The hard part of this site is that acidic and basic side chains sit close together, with small greasy patches between them. A binder has to put the right charge in front of each one and still bury something oily. The target is the DUF4258 domain-containing protein from Sphingomonadales, and the binder is a nanobody. Every structure and every ranking here comes from computation, and nobody has measured binding for any of these designs.

Residues are numbered sequentially along each chain, not by an antibody scheme.

Target sequence: MRQATAKTVVDFKPSAERIQQTIRAIAEKDHKVFFGPHSKRRMHERGITRLDAVRVLKKGHVDGVIVPGDKVGEWKCKITGKVKGSREIGVVTIVSNGTSIFVKTVEWEDL

Starting nanobody: QVQLQESGGGLVQPGGSLRLSCTASESLSSISRMGWYRQISGKERELVARIKLGTGRTDYSDSVKGRFTITRDNTKNTVYLQMNSLKRGDTAVYYCNAQVLEDDGTAYIWGQGTQVTVSS

Computed backbone of the complex, before any changes:
């Protein structure tokens, strides 16, 4: 049997494990991780570097829910991981068609 | 905006148990994390227990590990805190918290708080 009835859904929500693995694979290719002006401003204000954020994308974990982004094929989630000693950051990201990451913002998790 | 309704607080003797409930006004599938913080009189609000609703993974403060358990019921949009082996030091106002992903970061939504008093 298969997938009992293919829905007319254009896009299926990935599992936490699947999107986590996808994010890690994308993050190994630095040119596929994009930071907009807003995320750069927040990182500057919060003392979090691009290297910190990319390290968390490579080695962190999905923290919370996975929700649709604005466009078909986009999924938004937060990846968390430790940086600089024992503190954690969260990287709020949209994964686009499983091929690229847009970092929406970065925040400290202990506040 | 998500709204939270708490219940289950009250007066209990040391060693006793209580279960707190927190019902969200929308599906838990749209909420990143839910949990409980508490404010002991004279102290700052502190994390007690939290569940990551996408994965089901839980975090507990050291002071409650082994005694408190956080669970969820997606069909009722509700998160529960089972509090066992209560001690006088657990006396506090307990606040439900929900964390929702927004473009500018995580929005923190708070319940009204419910009093838990452990006293003989």
């Amino acid at each position: 049997m298969r997938q009992a009835t293919a829905k007319t859904v254009v896009d299926f929500k990935p599992s936490a494990e699947r999107i986590q693995q996808t994010i890690r694979a994308i993050a190994e290719k630095d040119h596929k991780v994009f930071f907009g002006p807003h995320s750069k401003r927040r990182m500057h204000e919060r003392g979090i570097t691009r290297l910190d954020a990319v390290r968390v994308l490579k080695k962190g974990h999905v923290d919370g829910v996975i929700v649709p982004g604005d466009k078909v094929g986009e999924w938004k989630c937060k990846i968390t991981g430790k940086v600089k000693g024992s503190r954690e950051i969260g990287v709020v990201t949209i994964v686009s068609n499983g091929t690229s990451i847009f970092v929406k913002t970065v925040e400290w998790e202990d506040l | 905006q998500v709204q939270l309704q708490e219940s289950g607080g009250g007066l209990v003797q040391p060693g006793g148990s209580l279960r707190l409930s927190c019902t969200a006004s929308e599906s838990l599938s749209s909420i990143s994390r839910m949990g409980w913080y508490r404010q002991i009189s004279g102290k700052e609000r502190e994390l007690v227990a939290r569940i990551k609703l996408g994965t089901g993974r839980t975090d507990y403060s050291d002071s409650v590990k082994g005694r408190f358990t956080i669970t969820r019921d997606n069909t009722k949009n509700t998160v529960y805190l089972q509090m066992n082996s209560l001690k006088r030091g657990d006396t506090a106002v307990y606040y439900c918290n929900a964390q929702v992903l927004e473009d500018d970061g995580t929005a923190y939504i708070w319940g009204q708080g419910t009093q838990v008093t452990v006293s003989s």

On the target, the acids are Asp63, Glu88, Glu107 and Glu109, and the bases are Arg42, Lys76, Lys78 and Lys104. Ala16, Val62, Val65, Val92 and Leu111 supply the greasy surface. In the starting nanobody, Arg33 (CDR1) and Lys52 (CDR2) face the acids, while CDR3 brings Asp103 and Asp104 to the bases and Leu101 to the greasy strand. This nanobody is the first reference. Each design below is built on the reference of the moment and compared with it.

### Design 1: Asp103 to Gly

Asp103 sits in CDR3 of the nanobody, where it forms a salt bridge with the target's Lys76. The mutation to Gly removes the side chain. This design is predicted to weaken binding, so the reference stays. The model doesn't settle on a clear placement for Gly103. The likely reason is the lost negative charge opposite a lysine.

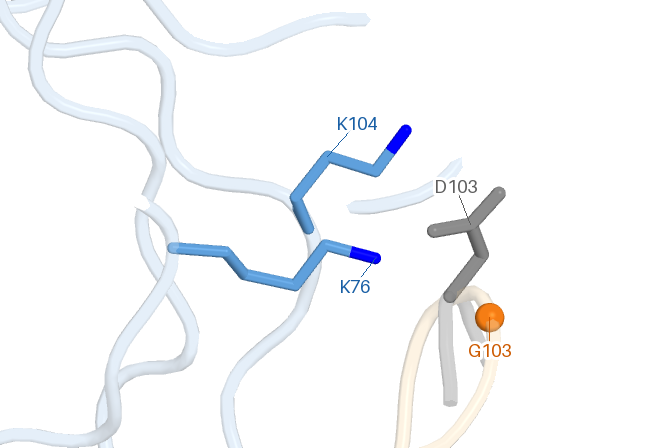
Close-up of Asp103 to Gly, with the old side chain in gray, the new residue in orange and the target's Lys76 and Lys104 in blue. Dashes in these pictures mark polar contacts in a single prediction; the text follows the consensus of the predictions, so the two can differ.

### Design 2: Arg33 to Ile, Arg57 to His, Asp103 to Ser

Arg33 in CDR1 packs on the target's Asp63 and forms salt bridges with Asp63 and Glu109, though it also sits near the like-charged Lys78. Arg57 in CDR2 only grazes His61, and Asp103 pairs with Lys76. The triple mutant ranks lower and is not kept. Its new contacts can't be read with confidence. Losing charge at both 33 and 103 probably hurts, but the three mutations can't be separated.

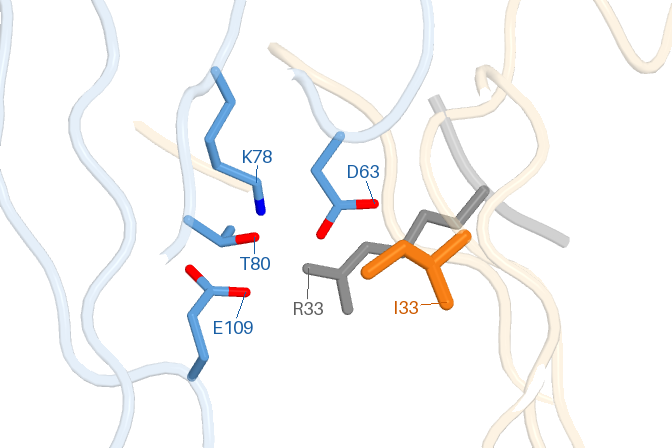
Close-up of Arg33 to Ile, with the target's Asp63, Lys78, Thr80 and Glu109.

### Design 3: Gly105 to Thr

Gly105 is in CDR3 and makes only slight contact with the target's Thr105 and Glu107. Thr adds a small branched side chain. It is expected to be a weaker binder than the reference, which stands. The pose around Thr105 of the nanobody is uncertain, so the contacts don't explain the drop. One possibility is that the added bulk brings no useful partner.

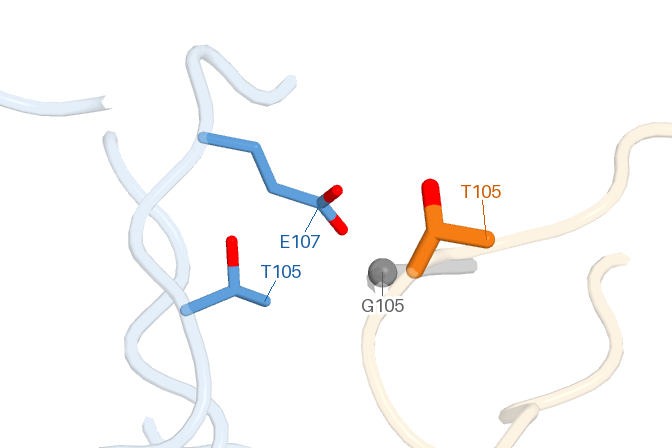
Close-up of Gly105 to Thr, with the target's Thr105 and Glu107.

### Design 4: Leu53 to Tyr, Leu101 to Arg, Gly105 to Gln

Leu53 in CDR2 lightly touches the target's Val65. Leu101 in CDR3 packs on Cys77, Lys78 and Val92, and Gly105 has its slight contacts with Thr105 and Glu107. Together these mutations are predicted to weaken binding, and none is carried forward. No reliable new contacts emerge. Putting a positive charge at 101, next to Lys78, is a plausible problem, though its share is unknown.

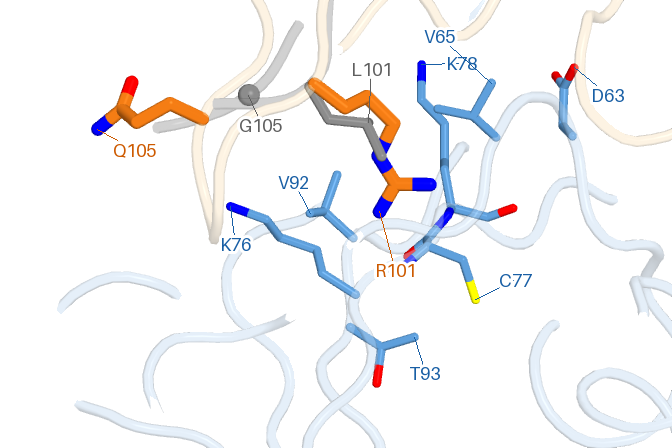
Close-up of Leu101 to Arg and Gly105 to Gln laid onto the earlier design's pose, with the target's Asp63, Val65, Lys76, Cys77, Lys78, Val92 and Thr93.

### Design 5: Leu101 to Phe

This mutation tests Leu101 alone, swapping one greasy side chain for a larger, aromatic one against Cys77, Lys78 and Val92 of the target. The design ranks lower, and Leu101 stays. The model leaves the position of Phe101 unresolved. Phe is still hydrophobic, so size or shape is the more likely issue.

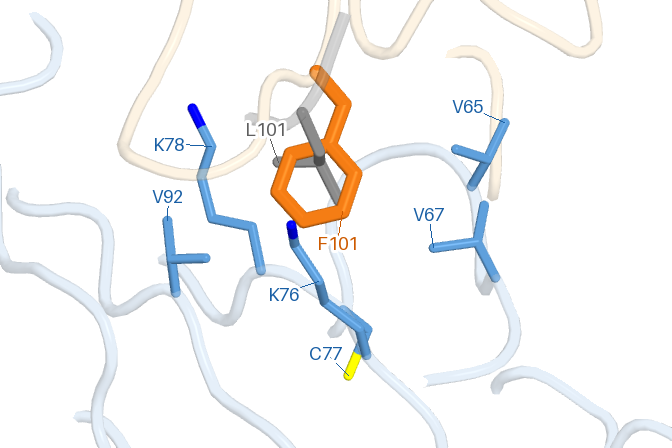
Close-up of Leu101 to Phe, with the target's Val65, Val67, Lys76, Cys77, Lys78 and Val92.

### Design 6: Leu28 to Asp, Arg57 to Asn, Thr106 to Ile

Leu28 in CDR1 has no steady contact with the target, and Arg57 only brushes His61. Thr106 in CDR3 does more: it hydrogen-bonds to Lys78 and Glu107, and its backbone also bonds to Glu107. The reference holds, because this combination is expected to be a weaker binder. Where the new side chains settle is unclear. Ile can't replace the side-chain hydrogen bonds of Thr, which may contribute to the loss.

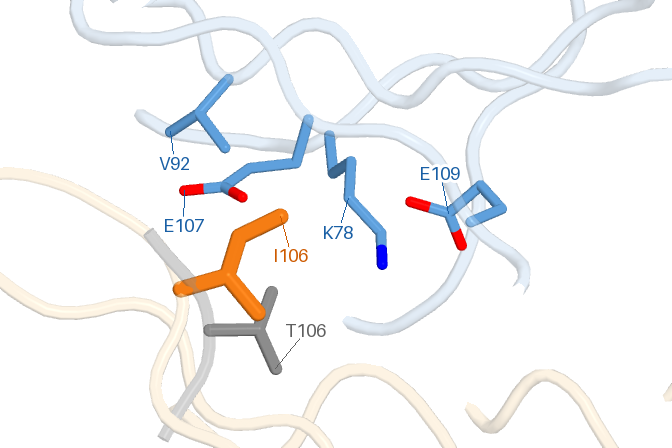
Close-up of Thr106 to Ile, with the target's Lys78, Val92, Glu107 and Glu109.

### Design 7: Leu53 to Tyr, Asp103 to Asn, Asp104 to Ser

Leu53 lightly touches Val65. The two CDR3 acids work harder: Asp103 pairs with Lys76, while Asp104 forms a salt bridge with Arg42 and a hydrogen bond with His38. With all three changed, the design is predicted to weaken binding and is dropped. The prediction gives no dependable contacts for the replacements. Removing two negative charges from a basic patch is the likely cost, with the effect of Tyr53 unknown.

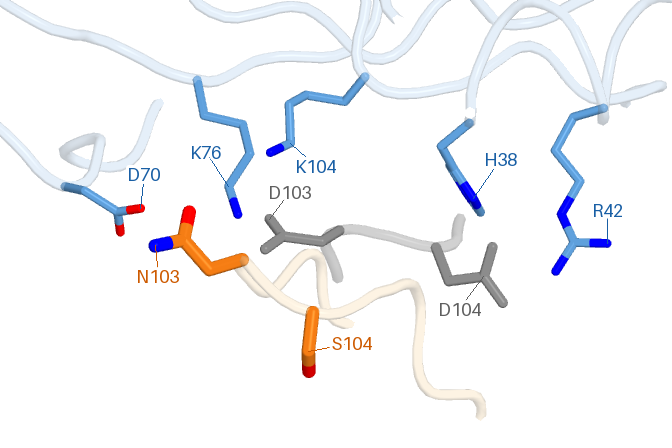
Close-up of Asp103 to Asn and Asp104 to Ser laid onto the earlier design's pose, with the target's His38, Arg42, Asp70, Lys76 and Lys104.

### Design 8: Leu53 to Tyr, Thr55 to Asp, Asp103 to Leu

Leu53 and Thr55 are both in CDR2 and both make light contact, Leu53 with Val65 and Thr55 with Ala16, Val62 and Gly64. Asp103 still holds its salt bridge to Lys76. This trio ranks lower than the reference, which is unchanged. Its interface is too uncertain to describe. Leu at 103 can't pair with a lysine, which may be part of the reason.

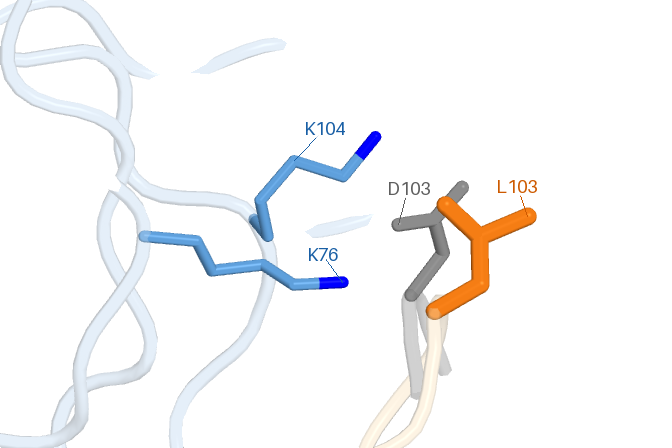
Close-up of Asp103 to Leu, with the target's Lys76 and Lys104.

### Design 9: Asp103 to Asn, Thr106 to Arg, Tyr108 to Met

All three positions are in CDR3. Asp103 pairs with Lys76, Thr106 hydrogen-bonds to Lys78 and Glu107, and Tyr108 just reaches Leu111. The combination is expected to be a weaker binder, so all three original residues remain. Again the new contacts can't be trusted. Swapping a negative charge for a neutral side chain near Lys76 is one likely contributor among the three.

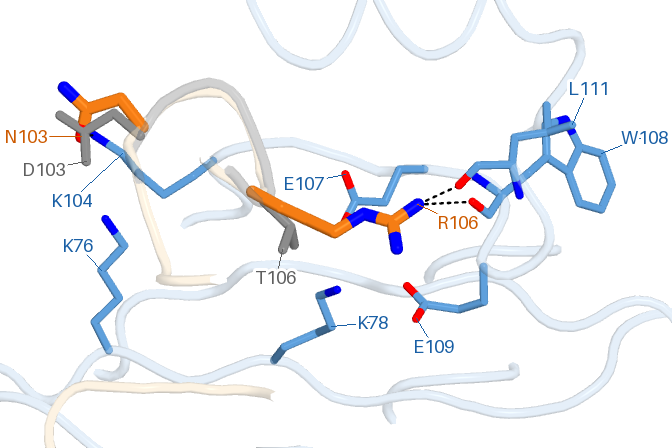
Close-up of Thr106 to Arg and Asp103 to Asn, with the target's Lys76, Lys78, Lys104, Glu107, Trp108, Glu109 and Leu111.

### Design 10: Lys52 to Arg, Gly54 to Leu, Gly105 to Glu

Lys52 in CDR2 packs on and pairs with Asp63. Its neighbor Gly54 grazes Gly64 and Val65, and Gly105 in CDR3 grazes Thr105 and Glu107. This design is predicted to strengthen binding, and all three mutations enter the new reference.

The binding pose shifts. Arg52 now pairs with both Asp63 and Glu88, Leu54 packs on Ala16, Val62 and Gly64, and Glu105 forms a salt bridge with Arg42 despite sitting near the like-charged Glu107. Asp104 turns to Lys76 and Lys104, while Asp103 loses its bridge to Lys76 and Leu101 its contact with Cys77. Better charge pairing probably helps, but no single mutation can claim the gain.

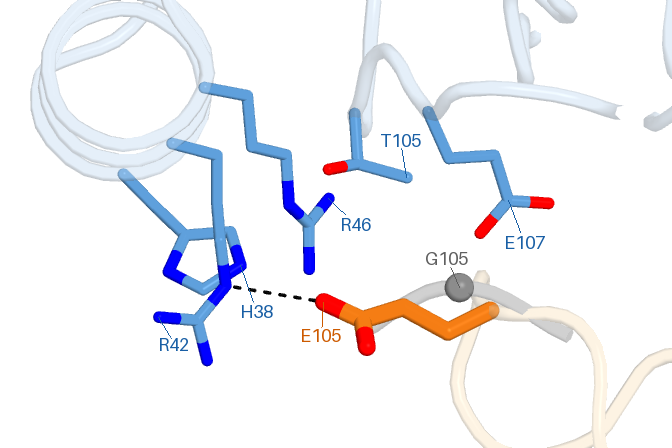
Close-up of Gly105 to Glu, with the target's His38, Arg42, Arg46, Thr105 and Glu107.

### Design 11: Ser29 to Arg, Arg33 to Gln, Leu54 to Phe

In the new reference, Ser29 in CDR1 lightly touches Val65, Arg33 pairs with Asp63 and Glu109, and Leu54 packs on Ala16, Val62 and Gly64. The triple mutant ranks far lower and is set aside. No clear pose supports a contact-by-contact account. Gln is neutral, so losing the charge at 33 is a reasonable suspect, but the other two mutations may matter as well.

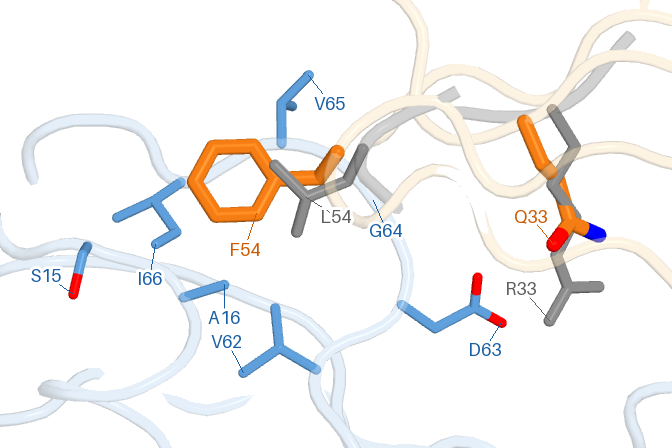
Close-up of Leu54 to Phe and Arg33 to Gln, with the target's Ser15, Ala16, Val62, Asp63, Gly64, Val65 and Ile66.

### Design 12: Ser32 to Asn

Ser32, in CDR1, makes only light contact with the target's Gly64 and Val65. Asn is also polar and uncharged, but longer. This one mutation is predicted to strengthen binding by a large margin, and Asn32 joins the reference.

Asn32 packs on Gly64, and its side chain hydrogen-bonds to the backbone of Val65. The backbone of Asp103 also gains a hydrogen bond to Lys76, while Arg52 no longer packs on Asp63 and Glu105 no longer crowds Glu107. The likely reason is that the longer amide reaches a polar partner that Ser doesn't.

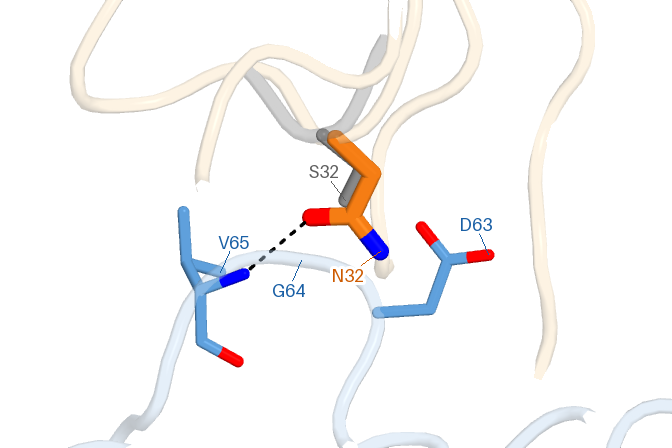
Close-up of Ser32 to Asn, with the target's Asp63, Gly64 and Val65.

### Design 13: Glu105 to Tyr

Glu105 now forms a salt bridge with the target's Arg42 and packs on Thr105. Replacing it with Tyr is expected to give a weaker binder, so Glu105 stays. Tyr105 only skims Thr105 and Glu107. Asp103 regains its salt bridge to Lys76, but Asp104 gives up its own bridge there and its packing on Lys104. Tyr has no negative charge to offer Arg42, which probably accounts for much of the drop.

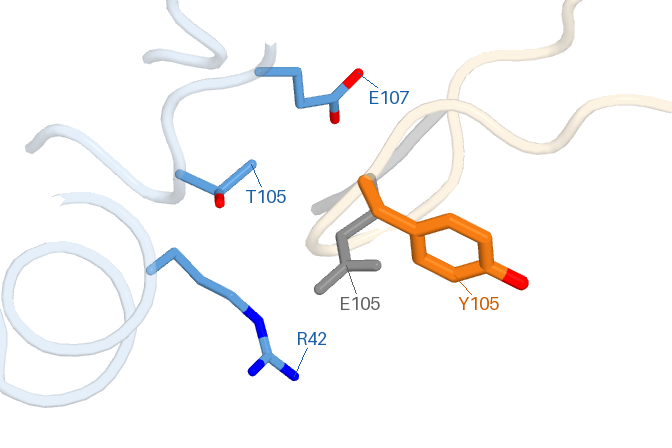
Close-up of Glu105 to Tyr, with the target's Arg42, Thr105 and Glu107.

### Design 14: Gln99 to Ser, Asp103 to Gly, Tyr108 to His

These are all CDR3 mutations. Gln99 has no steady contact with the target, Asp103 reaches Lys76 only through its backbone, and Tyr108 lightly touches Trp108 and Leu111. The design ranks higher, and all three mutations are carried forward.

Ser99 still touches nothing steadily, Gly103 keeps the backbone hydrogen bond to Lys76, and His108 packs on Leu111, as do the framework residues Tyr37 and Trp110. Arg50 gains a salt bridge with Glu88, while Arg52 loses the one with Asp63. Gly at 103 is probably tolerable here because the side chain it removes was no longer in contact. The source of the gain isn't isolated.

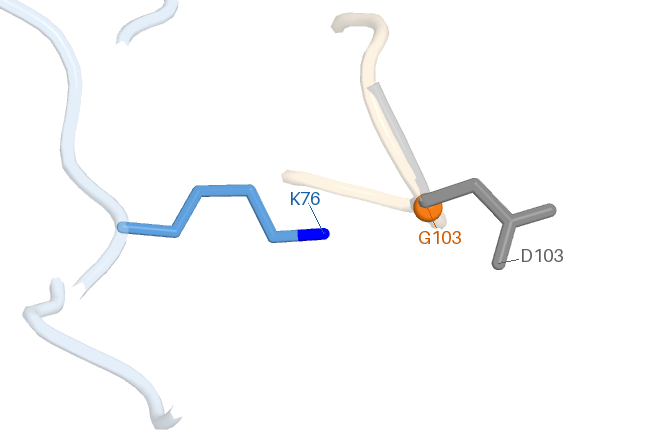
Close-up of Asp103 to Gly, with the target's Lys76.

### Design 15: Leu54 to Asn

Leu54 packs on the target's Ala16 and Val62. Asn exchanges that greasy contact for a polar one. The design ranks about level with the reference, so Leu54 is retained. The side chain of Asn54 hydrogen-bonds to the backbone of Val62 and packs on Asp63 and Gly64. Arg33 and Arg52 also pick up contacts, including a salt bridge from Arg52 to Asp63. The new polar contacts may simply offset the lost greasy one.

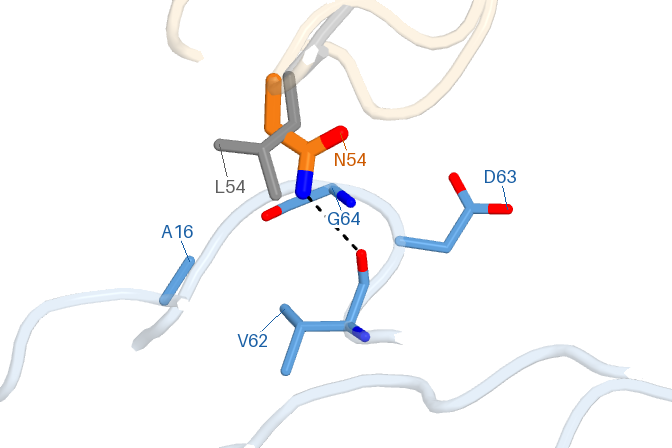
Close-up of Leu54 to Asn, with the target's Ala16, Val62, Asp63 and Gly64.

### Design 16: Ser30 to Asp, Arg33 to Gly, Arg50 to Phe

Ser30 in CDR1 lightly touches Val65. Arg33 pairs with Asp63, Glu88 and Glu109, and Arg50 in CDR2 pairs with Glu88. Changing all three is predicted to weaken binding severely, and the reference stands. Asp30 still only brushes Val65, while Gly33 and Phe50 have no steady contact at all. Arg52 recovers a bridge to Asp63, but that doesn't compensate. Losing two positive charges that face acids is the likely cause.

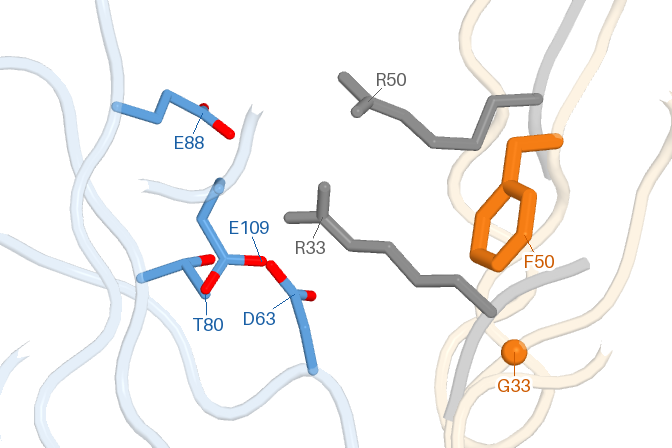
Close-up of Arg33 to Gly and Arg50 to Phe, with the target's Asp63, Thr80, Glu88 and Glu109.

### Design 17: Asn32 to Ser

This mutation undoes Asn32, which packs on Gly64 and hydrogen-bonds to the backbone of Val65. The design ranks lower, so Asn32 remains. Ser32 makes only light contact with Asp63, Gly64 and Val65. Arg52 regains its bridge to Asp63 and Leu54 packs on Gly64, yet neither makes up the difference. The shorter side chain probably loses the polar contact that Asn provides.

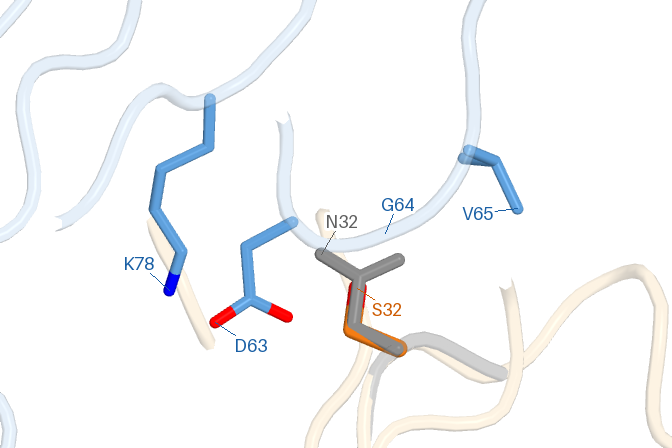
Close-up of Asn32 to Ser, with the target's Asp63, Gly64, Val65 and Lys78.

### Design 18: Asn32 to Val, Leu54 to Asp, Glu105 to Arg

Asn32 has its contacts with Gly64 and Val65, Leu54 packs on Ala16 and Val62, and Glu105 pairs with Arg42, hydrogen-bonds to His38 and packs on Thr105. This triple mutant is expected to be a far weaker binder and is rejected. Its new contacts are unresolved. An arginine at 105 would face Arg42 with like charge, a likely penalty, though the three effects are mixed.

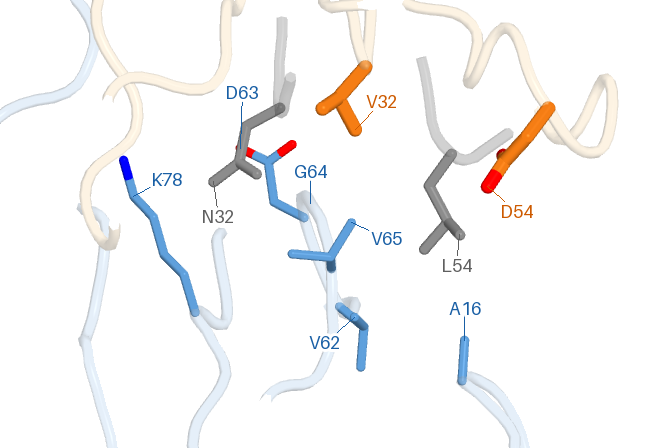
Close-up of Asn32 to Val and Leu54 to Asp, with the target's Ala16, Val62, Asp63, Gly64, Val65 and Lys78.

### Where this ends up

The best design overall is Design 14. It differs from the starting nanobody by Ser32 to Asn, Lys52 to Arg, Gly54 to Leu, Gln99 to Ser, Asp103 to Gly, Gly105 to Glu and Tyr108 to His, and it is predicted to be a far stronger binder than the start.

Final nanobody: QVQLQESGGGLVQPGGSLRLSCTASESLSSINRMGWYRQISGKERELVARIRLLTGRTDYSDSVKGRFTITRDNTKNTVYLQMNSLKRGDTAVYYCNASVLEGDETAHIWGQGTQVTVSS

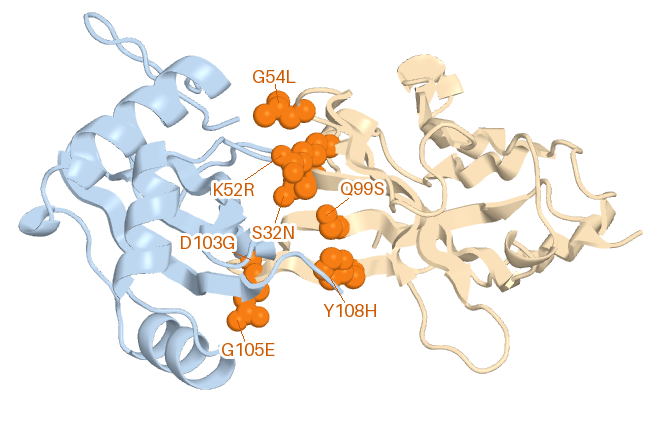
The whole final complex, with the target in pale blue, the binder in pale orange and the side chains that differ from the start as orange spheres.

### What this target wants from a binder

The predictions favor a binder that answers each charged patch with its opposite. Toward Asp63, Glu88 and Glu109, that means arginines at 33, 50 and 52. Every design that replaces Arg33 ranks lower, though always alongside other mutations. Toward Arg42, Lys76 and Lys104, it means acids at 104 and 105. Glu105 has the cleaner support, since Tyr alone there ranks lower; Asp104 is changed only once, in a group.

Position 32 has the clearest lesson: Asn is favored over Ser in both directions, each time as a single mutation. A polar side chain long enough to reach the backbone of Val65 seems to be what counts.

Leu101 should stay a medium-sized greasy residue against Lys76 and Val92, as Phe alone ranks lower. Position 54 is more forgiving, with Leu and Asn about level, while Phe and Asp appear only in groups that do badly. Thr106 is best left to its hydrogen bonds with Lys78 and Glu107, although that advice also rests on grouped mutations.

Position 103 depends on the pose. Its acid seems useful while it pairs with Lys76, and dispensable once only the backbone makes that contact. The things to avoid are neutral replacements for paired charges, a positive charge facing Arg42 or the lysines, and extra bulk with no partner.